The binder covers a patch of the TfoX N-terminal domain-containing protein from Hoeflea, where strands and loops present a phenylalanine and several methionines, bordered by arginines and lysines.

Target: MPADLAPRIRSLLADTPHIAEVRMFGGLCFTLNGHMLCADSHTGQLLLRLSAADHQAALGRPGVSPMVMRGRPMAGYLYVARSELAEDAALERWIAMAVAHVSALPPKKSRKKAAAAG

Starting binder: DEEDEDEENNRTIISILEELYFTLEKNGSFSAALKIIEELKEYDSEIVEKLEKLLKKAFESDDDEELFEAIMDIVIEYAD

At the start, the binder's first and fourth helices lie against target M24, F25 and M69, while its acidic side chains pair with target R49, R70, R72 and K108. All structures and binding effects here are computed, and none is measured. Every change is to the binder, and each variant is compared with the current lead, initially the starting design.

## Variant 1

E18->S + Y21->N is predicted to weaken binding. Binder S18 preserves the hydrogen bond to the backbone of target F25, but N21 no longer reaches target M69, and binder F22 loses its packing too. Thinner cover over this hydrophobic patch is a plausible cause.

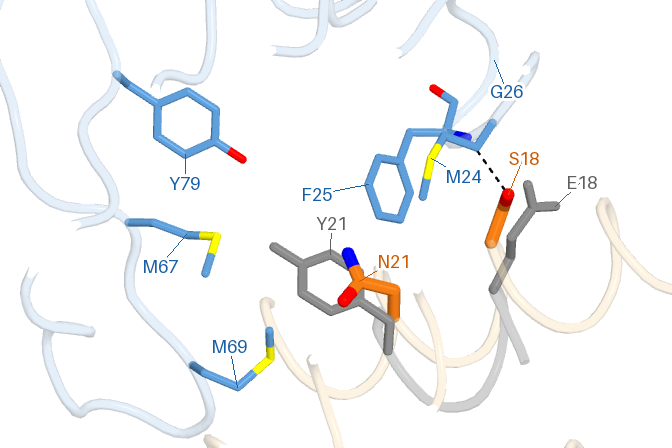
Y21->N and E18->S near target F25 and M69, with old side chains gray, new ones orange and target residues blue. Dashes in these pictures mark polar contacts in a single prediction; some don't hold up in repeat predictions, and the text doesn't count them.

## Variant 2

Y21->S + A79->E scores below the current lead. The tyrosine lay against target F25 and M69, which serine only grazes. Binder E79 gains a salt bridge to target R23, apparently too little to replace an aromatic ring in the first helix.

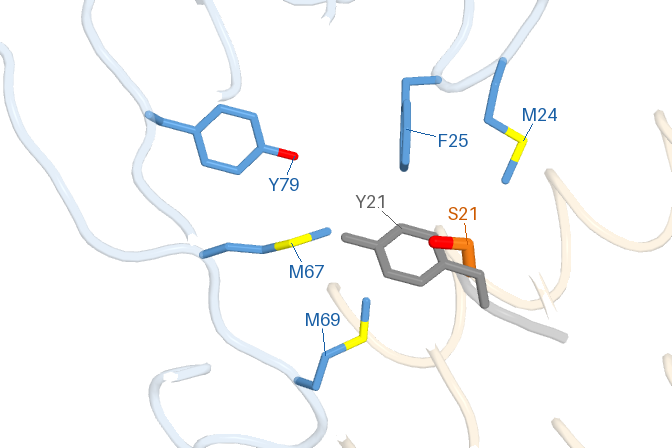
Y21->S beside target M24, F25 and M69.

## Variant 3

With E69->Y + V75->R, binding is predicted to weaken. Binder Y69 trades a salt bridge with target R49 for packing on target Y77. Binder R75 keeps valine's contacts with target M24 and F25 and hydrogen-bonds to the backbone of target R23. The contacts don't clearly explain the drop.

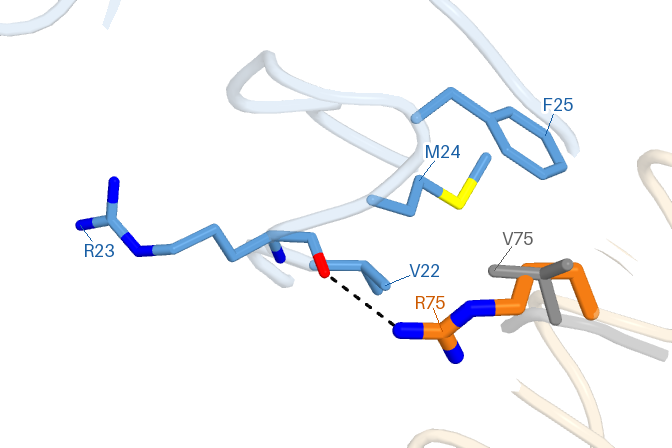
V75->R with target R23, M24 and F25.

## Variant 4

E18->L + L24->R scores far below the current lead, and no reliable bound structure emerges. Leucine lacks a side-chain partner for the backbone of target F25. Binder L24 sat against target M69 and R70, so arginine there may bring like charges together.

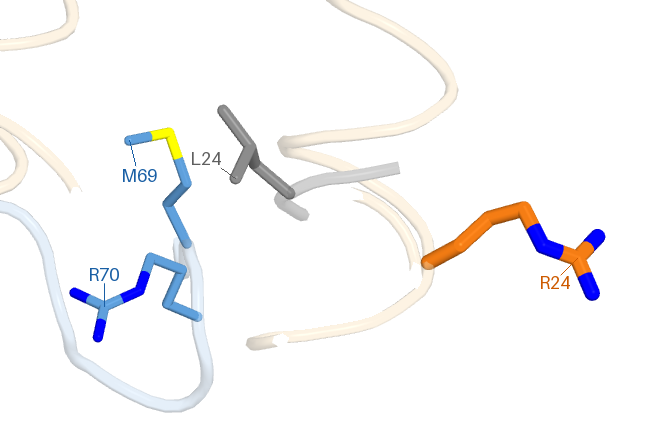
L24->R overlaid on the earlier pose, near target M69 and R70.

## Variant 5

E18->L + D62->W + D64->W + I76->N is predicted to weaken binding sharply, leaving the binder's placement uncertain. The loop aspartate and its helix neighbor supplied salt bridges to target R70 and R72, which tryptophan cannot make. Binder I76 packed on target M24 and T31, a spot probably less suited to asparagine.

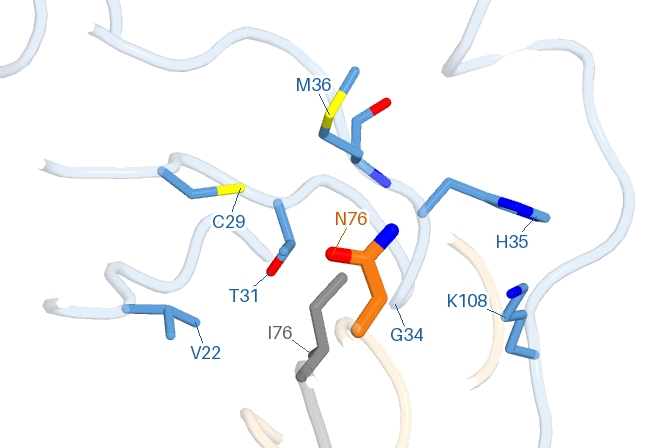
I76->N near target T31, G34 and M36.

## Variant 6

N27->W + E69->W scores below the current lead. Binder W69 packs on target R49 and Y77 in place of the salt bridge. Binder W27 gives up asparagine's contact with target R70, and binder L24 loses its backbone hydrogen bond there, suggesting a looser hold on that loop.

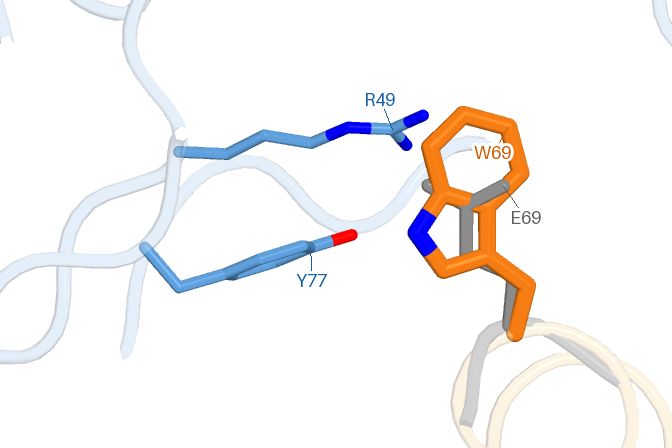
E69->W beside target R49 and Y77.

## Variant 7

For L17->R + F22->M + E25->D + F59->Y, the prediction is much weaker binding, with no dependable pose. Binder F22 packed on target F25 and H42, and binder F59 on target R70; the other two were marginal. Altering both aromatic contacts may be costly, but no single change can be blamed.

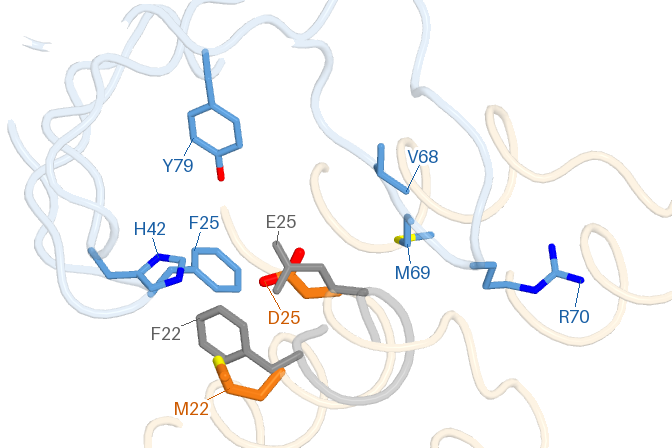
E25->D and F22->M superposed on the earlier pose, near target F25, H42 and M69.

## Variant 8

E18->L + E25->R is predicted to weaken binding. Binder R25 reaches much further than glutamate did, packing on target M67, M69 and Y79. Binder L18 still touches target F25 but loses the backbone hydrogen bond, which may outweigh those gains.

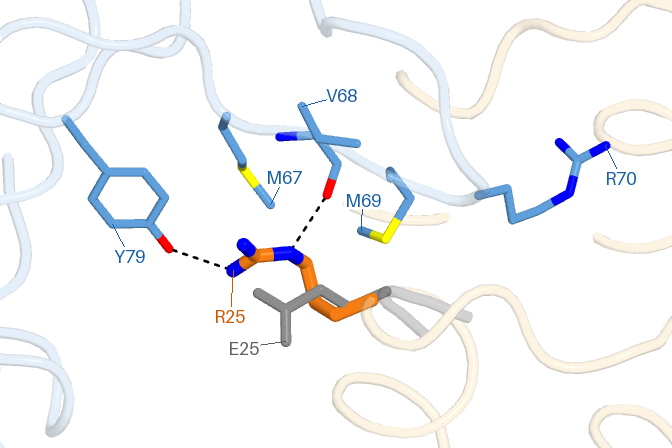
E25->R among target M67, V68, M69 and Y79.

## Variant 9

Y21->W + L67->N + E69->T + A79->L scores far below the current lead and cannot be placed with confidence. Tryptophan may fit poorly where binder Y21 met target F25 and M69, and threonine cannot pair with target R49. Binder L67 and A79 had only glancing contacts.

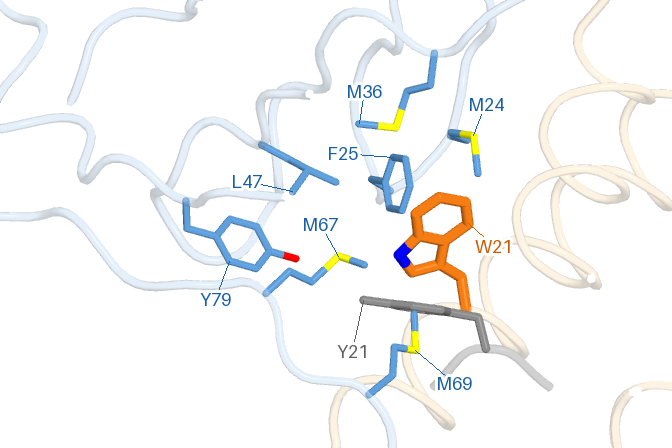
Y21->W near target F25, M67 and M69.

## Variant 10

A large predicted weakening of binding follows E18->M + L24->Y. Binder M18 packs on target M24 and F25 without the hydrogen bond. Binder Y24 still meets target M69 and hydrogen-bonds to target R70, but the backbone-to-backbone bond is gone. Both losses suggest that backbone anchoring matters more than added bulk.

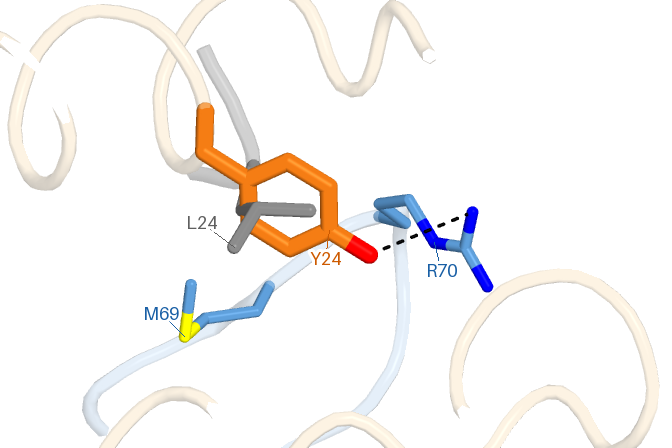
L24->Y against target M69 and R70.

## Variant 11

D62->Y + M72->Y + D73->A + I76->F scores far below the current lead, without a trustworthy complex. It removes acids that paired with target R70, R72 and K108. It also puts rings where binder M72 and I76 packed around target M24, possibly crowding that surface.

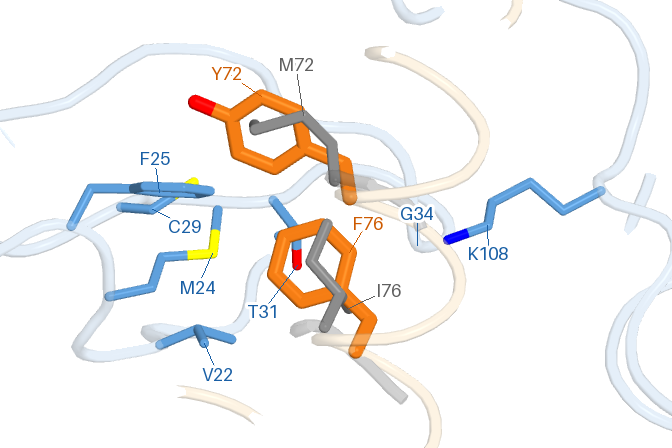
I76->F and M72->Y placed on the earlier pose, by target M24, F25 and T31.

## Variant 12

L24->Y + D62->Q is predicted to weaken binding greatly, and the binding mode becomes unclear. Tyrosine again replaces the leucine beside target M69 and R70, while neutral glutamine cannot keep the salt bridges to target R70 and R72. Either could unsettle this edge.

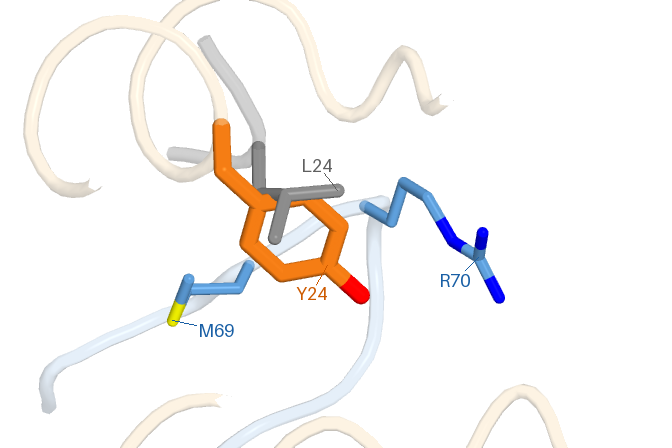
L24->Y near target M69 and R70.

## Variant 13

E18->D + A79->S is predicted to strengthen binding. Binder D18 keeps the hydrogen bond to the backbone of target F25 and adds one to target G26, so the shorter acid seems to fit this loop well. Binder S79 packs on target V22, which alanine only brushed. Either may contribute, and both carry forward in the new lead.

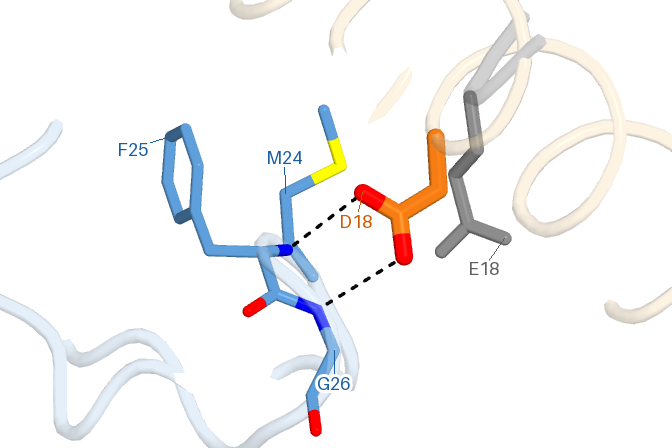
E18->D beside target M24, F25 and G26.

## Variant 14

E65->L + E69->M + M72->A + D80->Q scores above the current lead. Binder L65 packs on target M74 and Y77, a nonpolar surface that glutamate hardly touched. Binder A72 lets go of target M24 but keeps target F25 and M36, and binder F68 now reaches M36 too, perhaps because the helix sits closer.

Binder M69 forfeits the salt bridge to target R49, so that pair appears dispensable here. Binder Q80 just grazes target G34, and binder D18 loses its bond to target G26. All four changes join the lead, with none tested alone.

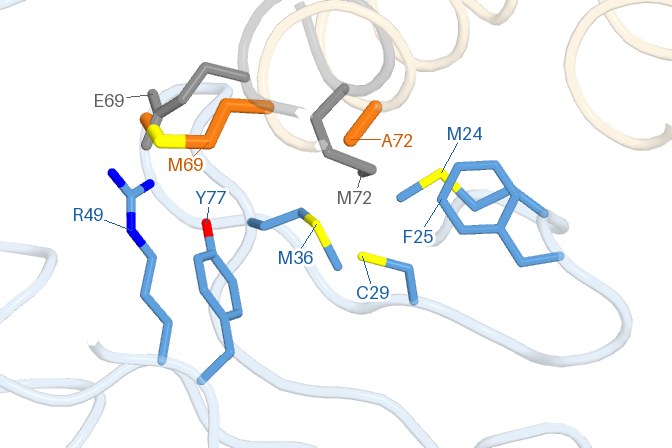
M72->A and E69->M with target F25, M36, R49 and Y77.

## Variant 15

L17->Q + N27->V + D62->E + Y78->F scores far below the current lead, yielding no convincing pose. Binder N27 packed on target R70 and binder D62 paired with target R72, whereas the other two were peripheral. Glutamate keeps the charge, so side-chain length or loop shape may matter.

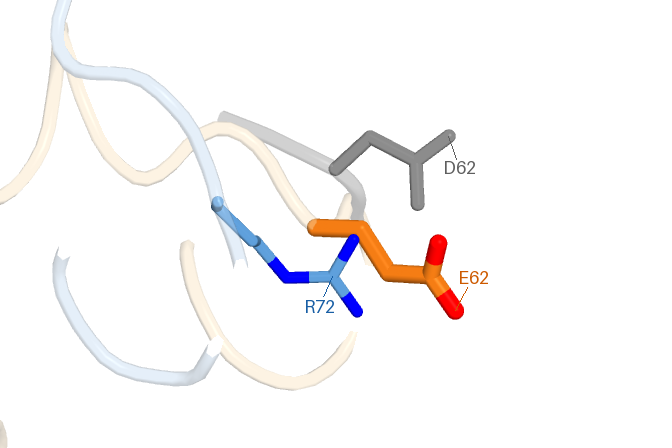
D62->E overlaid on the earlier pose, next to target R72.

## Variant 16

E39->R + V75->Y is predicted to weaken binding severely, with the binder's position unresolved. Binder E39 had no stable target contact, while binder V75 rested on target M24. Tyrosine may be too bulky there, though the charge reversal could also hurt.

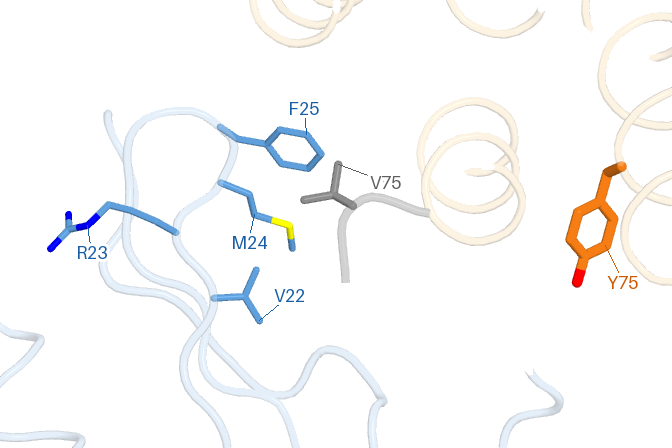
V75->Y superposed on the earlier pose, near target R23, M24 and F25.

## Variant 17

L34->M + Y78->F scores about level with the current lead, and neither change is kept. Binder position 34 makes no lasting target contact either way. Binder F78 only skims target R111, much as tyrosine did, so the hydroxyl seems to add little.

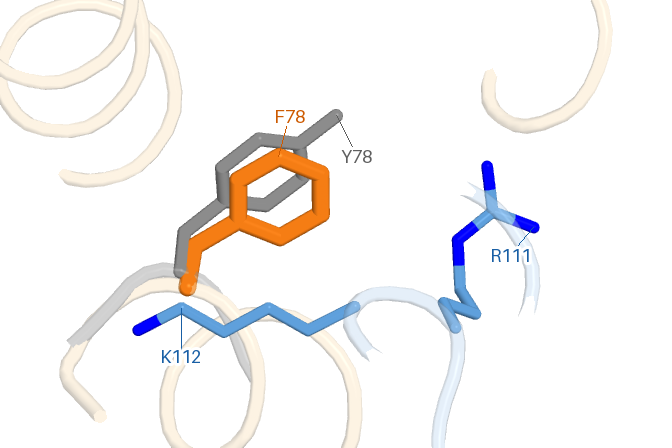
Y78->F near target R111 and K112.

## What this target wants

The best design is variant 14, carrying E18->D + E65->L + E69->M + M72->A + A79->S + D80->Q. It scores far above the start, with a confidently modelled interface.

Final binder: DEEDEDEENNRTIISILDELYFTLEKNGSFSAALKIIEELKEYDSEIVEKLEKLLKKAFESDDDLELFMAIADIVIEYSQ

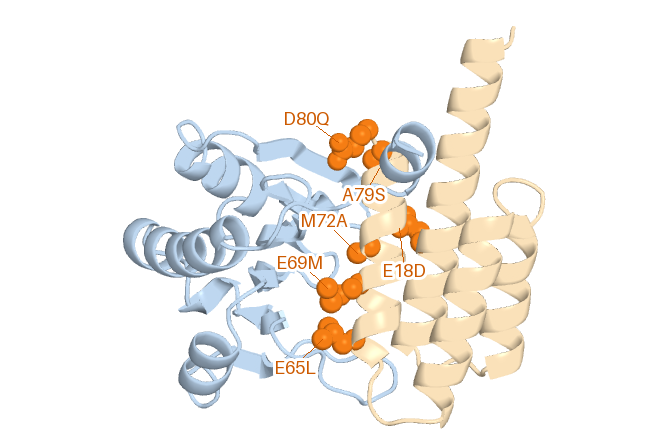
The final complex, with the target pale blue, the binder pale orange and side chains that differ from the start as orange spheres.

The predictions favor a close-fitting hydrophobic center. Binder Y21, F22, F68, I71 and a small A72 surround target F25, V75 and I76 cover target M24, and L65 meets target M74 and Y77. They also favor backbone anchors: a short acid at binder 18 for target F25, and leucine at binder 24 beside target R70. Around the rim, binder D62, D64 and D73 pair with target R72, R70 and K108, and binder D44 and E46 with target R111.

Changes to avoid, judging only from combinations, are nonpolar residues at binder 18, replacements of Y21 or D62, and larger side chains at binder 24 or 75. Extra contacts alone do not reliably improve predicted binding.